Mutating a nanobody against an Acinetobacter DUF2218 protein

The target is a DUF2218 domain-containing protein from Acinetobacter, possibly a single domain of it: MKSTADIFTTDAARIAKRLVNHWKHKFEIEQESSSFTIIMPEAWVLLSPQPEHLHVSIEASEEKLSHLEHVVLDHLIRMGQTPLTATWTQV

The starting binder is a 120-residue nanobody: QVQLQESGGGLVQPGGSLRLSCAASGSTFSRSLLGWYRQDPGKGRELVALILTSGKTNYAGSVKGRFTISRDNAKNTVYLEMSSLKPEDTAVYYCNAVLLLEGRVPEDFWGQGTQVTVSS

Here is the predicted structure of the unmutated complex.
């Protein structure tokens, strides 16, 4: 089950890079172009920085998806040291 | 624009093997995350296997050790080799590509699906 959010920020690339650096010793992470894919047990998170927002995609089981949405946003807030909000759209 | 076409589905007995193929047309296959998903009627689509642009793989626990995903960027094709098939593997299998281009929001492309039926 997949969920996406566009988190408004002009600092998307720095925030994404900081989260990647924070998680690189815990998860397998791959980069293609400016996008990062974070591999988790039976899930993955895609971070795609854009000029005025950070695009986030999460693939997980239905029962784990909401928890992972919260974990990802909470970590992005910590990495950016700034309030961020996300509206998650399930696709 | 990427178009995806699955093939290789069919009817097989428990314990049997199948190889699914997904041919892509259009641009930039080598810069895509590729995956196989499956869906039973009335249920959501579930991830079966993912292969990264680097060639690294990730599998659902229910298929690990039985299924193998691979990619051939020269032929624009992703494969799912399935062995030790079980009745619970019966589903429509979908190929997925997530195109990762610089400066663009990632874009998903899906095939039309191929039926796999495991029945005695």
């Amino acid at each position: 089950m997949k969920s996406t959010a566009d988190i408004f920020t002009t600092d998307a690339a720095r925030i994404a890079k900081r989260l990647v650096n924070h998680w690189k010793h815990k998860f397998e992470i791959e980069q293609e172009s400016s996008s990062f894919t974070i591999i988790m047990p039976e899930a993955w998170v895609l971070l795609s920085p854009q000029p005025e927002h950070l695009h986030v995609s999460i693939e997980a089981s239905e029962e784990k998806l909401s928890h992972l949405e919260h974990v990802v946003l909470d970590h992005l807030i910590r990495m950016g040291q700034t309030p961020l909000t996300a509206t998650w759209t399930q696709v | 624009q990427v178009q995806l076409q699955e093939s290789g589905g069919g009817l097989v007995q428990p314990g049997g093997s199948l190889r699914l193929s997904c041919a892509a047309s259009g641009s930039t296959f080598s810069r895509s995350l590729l995956g196989w998903y499956r869906q039973d009627p009335g249920k959501g689509r579930e991830l079966v296997a993912l292969i990264l642009t680097s060639g690294k793989t990730n599998y659902a626990g229910s298929v690990k050790g039985r299924f193998t995903i691979s990619r051939d960027n020269a032929k624009n094709t992703v494969y799912l080799e399935m062995s030790s098939l079980k009745p619970e593997d019966t589903a429509v299998y979908y190929c997925n590509a997530v195109l990762l281009l610089e400066g663009r929001v990632p874009e998903d492309f899906w095939g039309q699906g191929t039926q796999v039926t495991v029945s005695s």

The site lies mostly on the target's strands and adjoining loops. It offers acidic side chains (Glu28, Glu30, Glu32), hydrophobic ones (Ile39, Trp44, Leu46) and polar ones (Ser33, Ser48, Gln50, His55). Residues are numbered sequentially along each chain, not by an antibody scheme. All structures and binding outcomes here are computational predictions, and none comes from an assay. Each variant is made from the running best, initially the starting binder, and compared with it.

1. L33M changes a CDR1 leucine that only grazes the target's Thr37. The substitution is predicted to enhance affinity for the target. Met33 packs against both Thr37 and Trp44, probably because its longer, unbranched side chain reaches surface that leucine cannot. This variant becomes the running best.

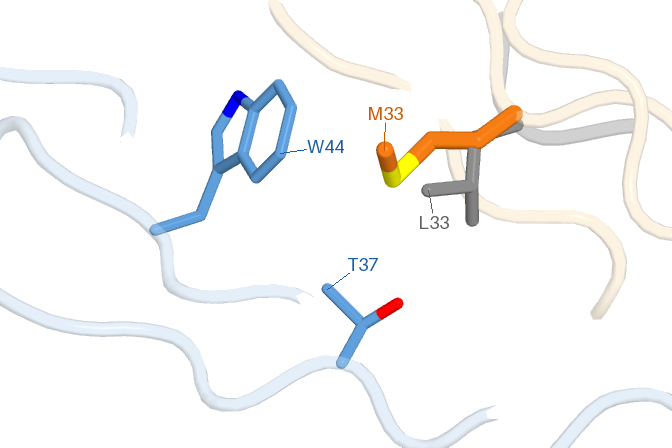
L33M beside the target's Thr37 and Trp44, with the old side chain gray, the new one orange and target residues blue. Here and below, any dashes link polar atoms that lie close in one sampled model; some don't hold up in repeat predictions, and the text doesn't count them.

2. L50E, L52F and P106D are made together. In CDR2, Leu50 rests on the target's Trp44, and Leu52 on Glu30 and Ile39; in CDR3, Pro106 lies against Leu46, Ser48 and His55. According to the prediction, the variant binds far worse than the running best, and it has no reliable docked position. Placing carboxylates against hydrophobic surface is a plausible cause, though the three mutations cannot be separated.

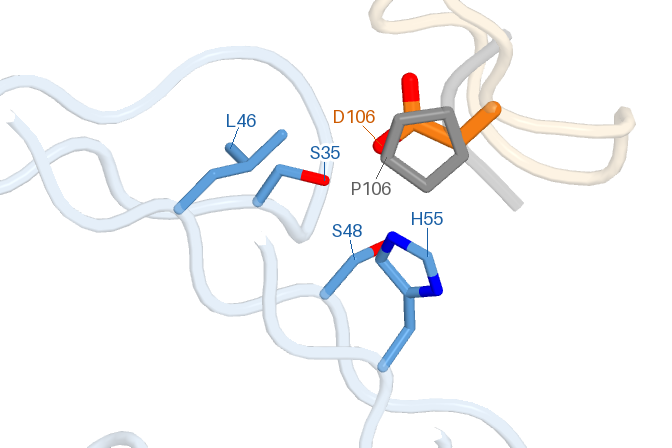
P106D with the target's Leu46, Ser48 and His55, the variant laid onto the earlier design's pose.

3. P106Y alone replaces the proline that sits on the target's Leu46, Ser48 and His55. Predicted binding drops steeply, and no dependable complex emerges. Proline is compact and restricts the backbone, so tyrosine may be too large for the spot, may loosen CDR3, or both.

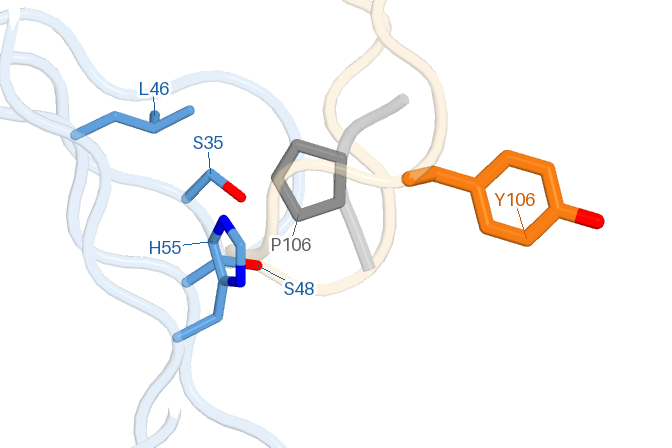
P106Y near the target's Leu46, Ser48 and His55, superimposed on the earlier design's pose.

4. R31H alters a CDR1 arginine that forms a salt bridge with the target's Glu32 and a hydrogen bond with Ser33. Set against the running best, the variant is about equal in predicted binding. His31 hydrogen-bonds to Glu32, which suggests that a polar contact can stand in for the charge pair. The running best keeps arginine.

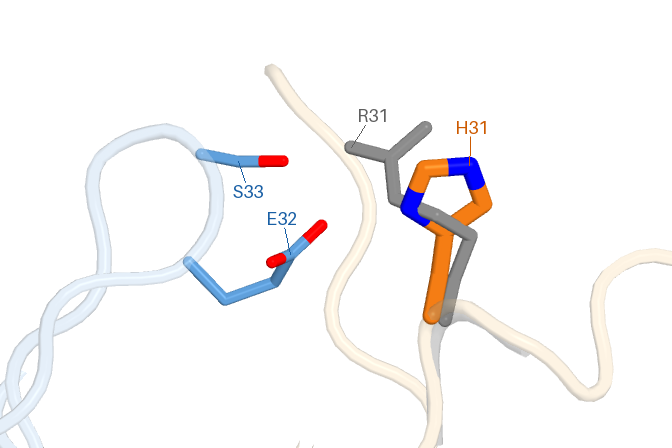
R31H with the target's Glu32 and Ser33.

5. T53K, K56R and R104L span CDR2 and CDR3. Thr53 packs on and hydrogen-bonds to the target's Glu32, Lys56 forms salt bridges with Glu28 and Glu30, and Arg104 brushes Ser48 and Gln50. Together the mutations are a large setback for predicted binding. Lys53 pairs with Glu32, and new backbone hydrogen bonds reach Glu30 and Gln50, but Arg56 loses both salt bridges and Arg31 lets go of Ser33. The new contacts apparently fail to repay the losses, although no single mutation can be blamed.

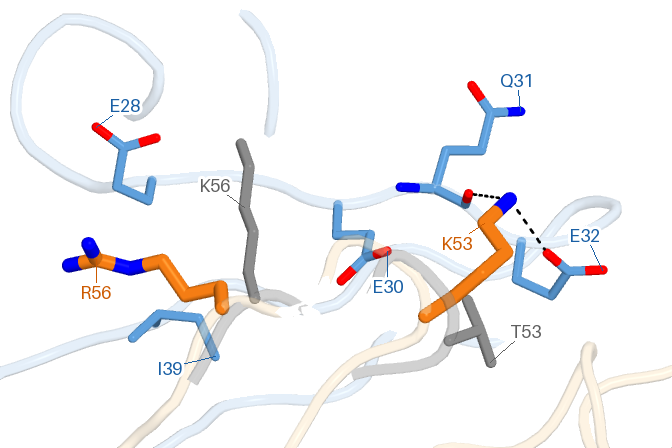
T53K and K56R with the target's Glu28, Glu30 and Glu32.

6. R31K, L52N and K56Y change the arginine paired with the target's Glu32, the leucine on Glu30 and Ile39, and the lysine bridging Glu28 and Glu30. The substitutions are predicted to reduce affinity greatly, leaving the binder's placement uncertain. Asparagine gives up hydrophobic bulk and tyrosine gives up a positive charge; either could matter, and an effect of Lys31 is not excluded.

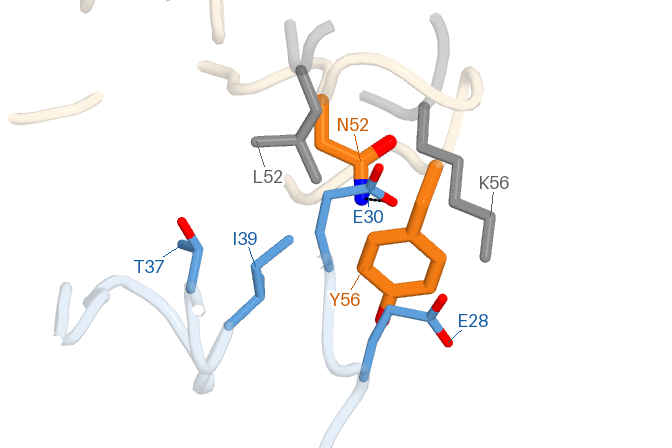
K56Y and L52N with the target's Glu28, Glu30 and Ile39.

7. L100G removes a CDR3 side chain that packs against the target's Glu32 and Leu46, at a position whose backbone hydrogen-bonds to Ser33. The model has this variant binding much worse than the running best. Gly100 makes no lasting contact, and hydrogen bonds from Arg31 to Ser33 and from Glu102 to Ser34 also disappear. The leucine therefore seems both to cover target surface and to hold its neighbours in position.

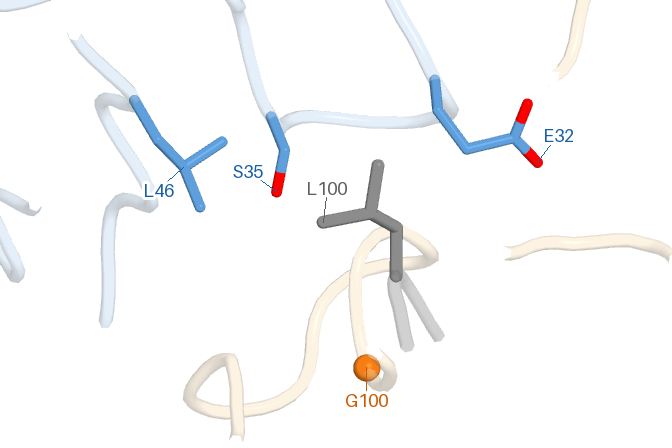
L100G with the target's Glu32, Ser35 and Leu46.

8. E102R reverses the charge of a CDR3 glutamate that lies against the target's Ser33 and hydrogen-bonds to both Ser33 and Ser34. Predicted binding goes down. Arg102 only skims Ser33. A carboxylate accepts hydrogen bonds from hydroxyls and backbone amides, whereas arginine's side chain is a donor, which may explain its poor fit to this loop.

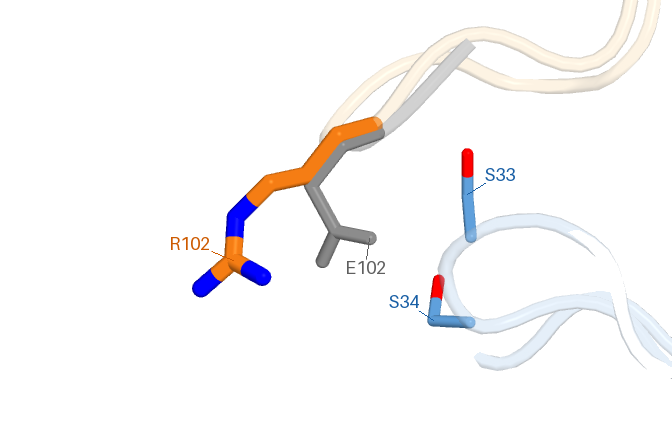
E102R beside the target's Ser33 and Ser34.

9. S54D, L101P and E102R come together. Ser54 hydrogen-bonds to the target's Glu30, Leu101 has little contact beyond a brush with Ser33, and Glu102 holds Ser33 and Ser34. Against the running best, predicted binding is far inferior, with no trustworthy arrangement of the two proteins. E102R is unfavorable alone; repulsion between Asp54 and Glu30, or a loop distorted by Pro101, could add to the damage.

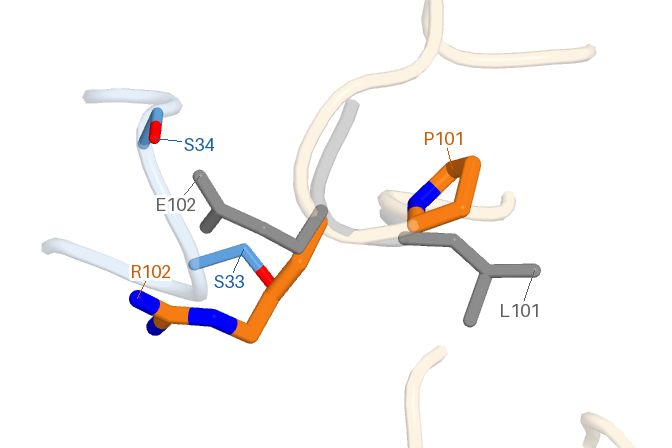
E102R and L101P near the target's Ser33 and Ser34, overlaid on the earlier design's pose.

10. N58E, E102Q and D108E alter the CDR2 asparagine on the target's Ile39, the glutamate at Ser33 and Ser34, and the CDR3 aspartate paired with Lys2. Although the chemical changes look modest, they are a major setback for predicted binding, and the complex cannot be modelled with confidence. Glu58 would add negative charge near Ile39 and the acidic Glu42, but the contacts do not identify a cause.

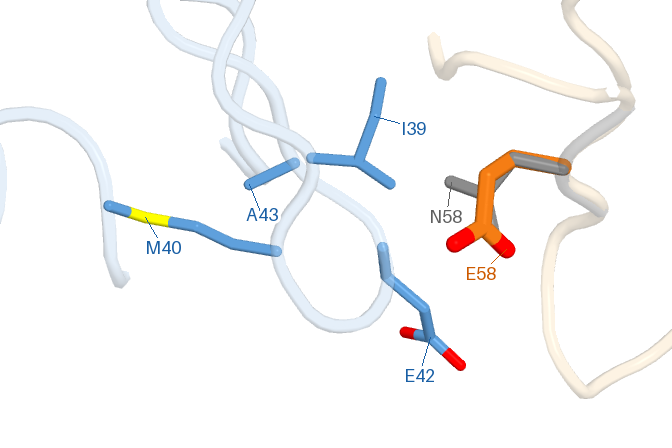
N58E with the target's Ile39, Met40 and Glu42, shown on the earlier design's pose.

11. M33Y puts an aromatic ring in place of the methionine that packs on the target's Thr37 and Trp44. The substitution reduces predicted affinity. Tyr33 keeps the packing on Thr37 and adds a hydrogen bond to it, but loses Trp44. The binder also loses Arg31's bond to Ser33 and the packing of Lys56 on Glu30 and Asn58 on Ile39, suggesting that the rigid ring shifts the surrounding interface.

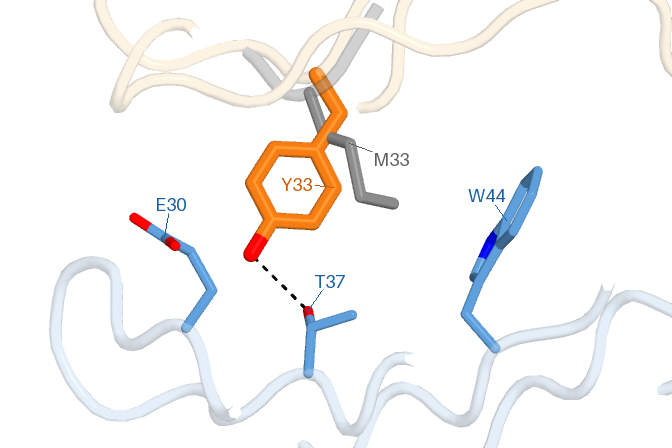
M33Y with the target's Glu30, Thr37 and Trp44.

12. T53P, K56R and V98I change the threonine bonded to the target's Glu32, the lysine paired with Glu28 and Glu30, and a CDR3 valine at the fringe of Lys2 and Leu46. According to the prediction, the variant binds better than the running best. Pro53 packs on Glu32 without the hydrogen bond, Arg56 keeps both salt bridges, Ile98 reaches Trp44, and Asn58 gains a hydrogen bond to the backbone of Met40. Extra hydrophobic contact and a stiffer CDR2 are plausible reasons, but the credit belongs to the set. Comparison with variant 5 shows that Arg56's contacts depend on the accompanying mutations. All three changes are carried forward in the new running best.

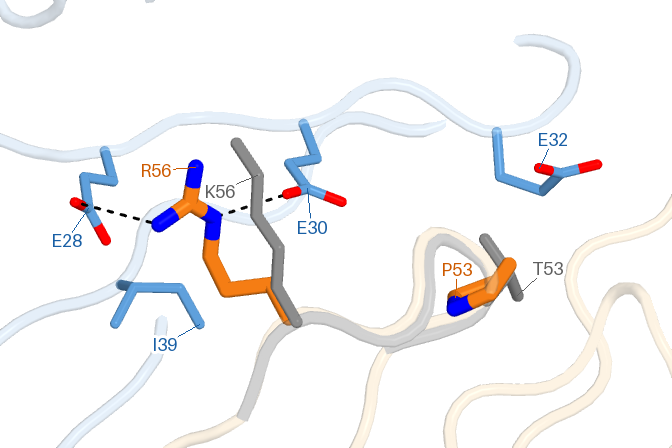
K56R and T53P with the target's Glu28, Glu30 and Glu32.

13. N58I replaces the asparagine that packs on the target's Ile39 and bonds to the Met40 backbone. Predicted binding stays about where it was. Ile58 lies against Ile39, Glu42 and Trp44, and Arg56 now touches Ile39 too, so wider packing seems to offset the lost hydrogen bond. Asn58 is retained.

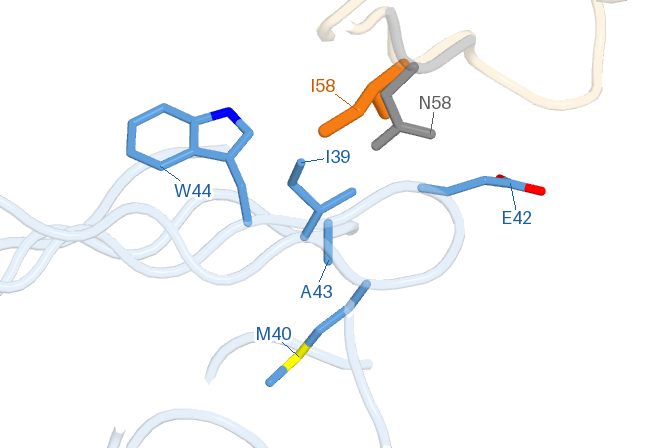
N58I among the target's Ile39, Met40, Glu42 and Trp44.

14. P106L offers an aliphatic side chain where proline contacts the target's Leu46, Ser48 and His55. Compared with the running best, the variant is far inferior in predicted binding and yields no convincing complex. Hydrophobicity alone appears insufficient here, which points to proline's compact shape or its hold on the backbone.

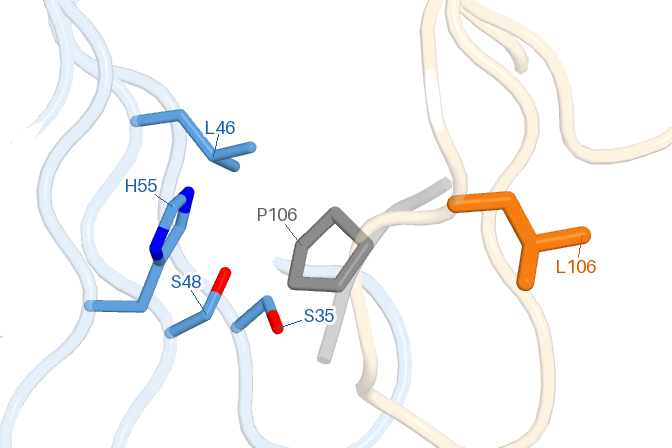
P106L near the target's Leu46, Ser48 and His55, placed on the earlier design's pose.

15. R31Y, P53T and I98L change the arginine that engages the target's Glu32 and Ser33, the proline on Glu32, and the isoleucine on Trp44. The combination is a severe setback for predicted binding. Thr53 restores a hydrogen bond to Glu32, but Tyr31 finds no stable contact and Leu98 only grazes Trp44 and Leu46. Arg56 also loses its salt bridge with Glu30, and Asn58 leaves Ile39 and Met40. These scattered losses probably explain the result, though none can be assigned to one mutation.

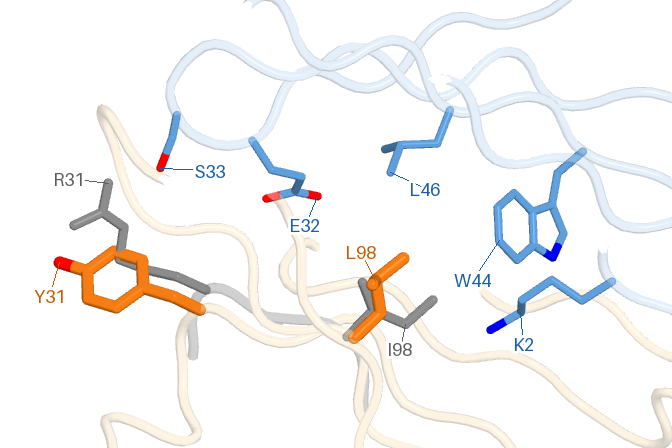
I98L and R31Y with the target's Glu32, Ser33, Trp44 and Leu46.

16. M33I exchanges the methionine on the target's Thr37 and Trp44 for a shorter, branched residue. The substitution is predicted to reduce affinity. Ile33 makes only glancing contact with Thr37 and Leu46, and framework Gly61 loses its backbone hydrogen bond to Glu42. Like leucine and tyrosine, isoleucine misses Trp44, so methionine's reach and flexibility are its likely advantage.

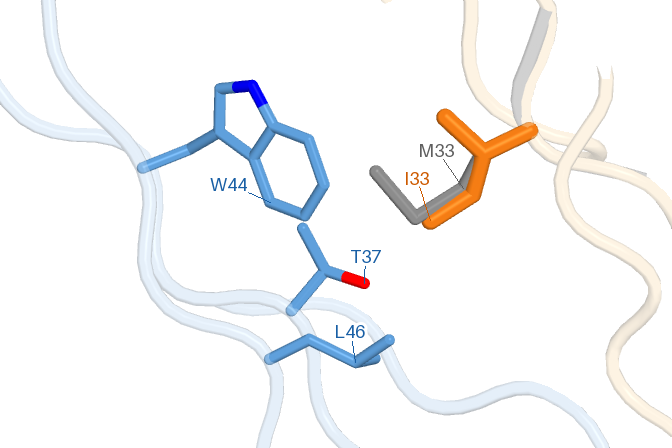
M33I with the target's Thr37, Trp44 and Leu46.

17. P106Y is tried again, now alongside Pro53, Arg56 and Ile98, with Pro106 still resting on the target's Leu46, Ser48 and His55. According to the prediction, the variant binds far worse than the running best, again without a credible docked position. The changes elsewhere evidently do not make tyrosine acceptable here.

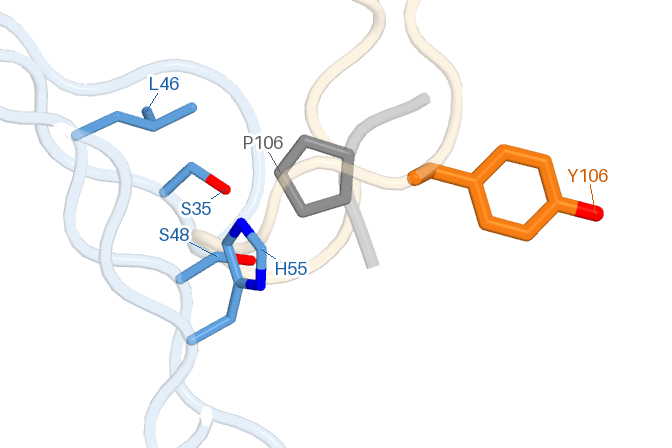
P106Y with the target's Leu46, Ser48 and His55, mapped onto the earlier design's pose.

The overall best is variant 12, carrying L33M, T53P, K56R and V98I. It is predicted to bind far better than the starting nanobody, and its modelled interface is of moderate confidence. Its sequence is: QVQLQESGGGLVQPGGSLRLSCAASGSTFSRSMLGWYRQDPGKGRELVALILPSGRTNYAGSVKGRFTISRDNAKNTVYLEMSSLKPEDTAVYYCNAILLLEGRVPEDFWGQGTQVTVSS

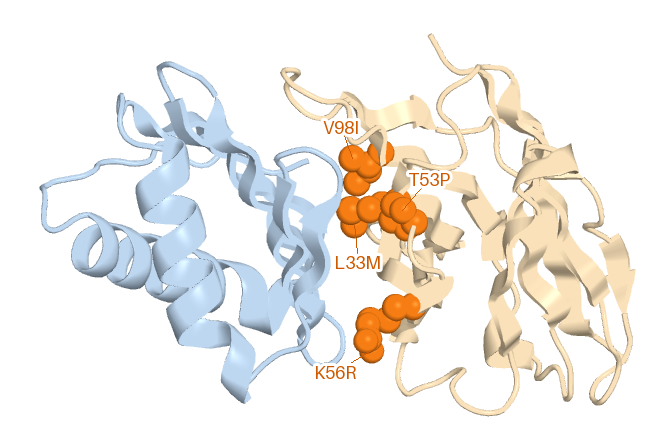
The whole final complex, with the target pale blue, the binder pale orange and the side chains that differ from the start as orange spheres.

The predictions favor a binder that covers the target's hydrophobic strand surface with closely fitted side chains. Methionine at binder position 33 reaches Thr37 and Trp44, where branched or aromatic alternatives do less well. Leu50 and Ile98 also cover Trp44, and Leu52 covers Ile39, although these positions are varied only in combinations. In CDR3, the clearest preferences are to keep Leu100 against Glu32 and Leu46, and Pro106 against Leu46, Ser48 and His55.

Around this core, the predictions favor a positive side chain at binder position 56 facing Glu28 and Glu30, a hydrogen-bonding arginine or histidine at 31 facing Glu32, and glutamate over arginine at 102 beside Ser33. Pro53 suits Glu32 as part of the best combination, Asp108 pairs with the target's Lys2, and position 58 accepts asparagine or isoleucine. The changes to avoid are stripping the side chain from position 100, replacing Pro106 with a larger residue and, on the weaker evidence of combined mutations, placing new carboxylates against the target's hydrophobic or acidic surface.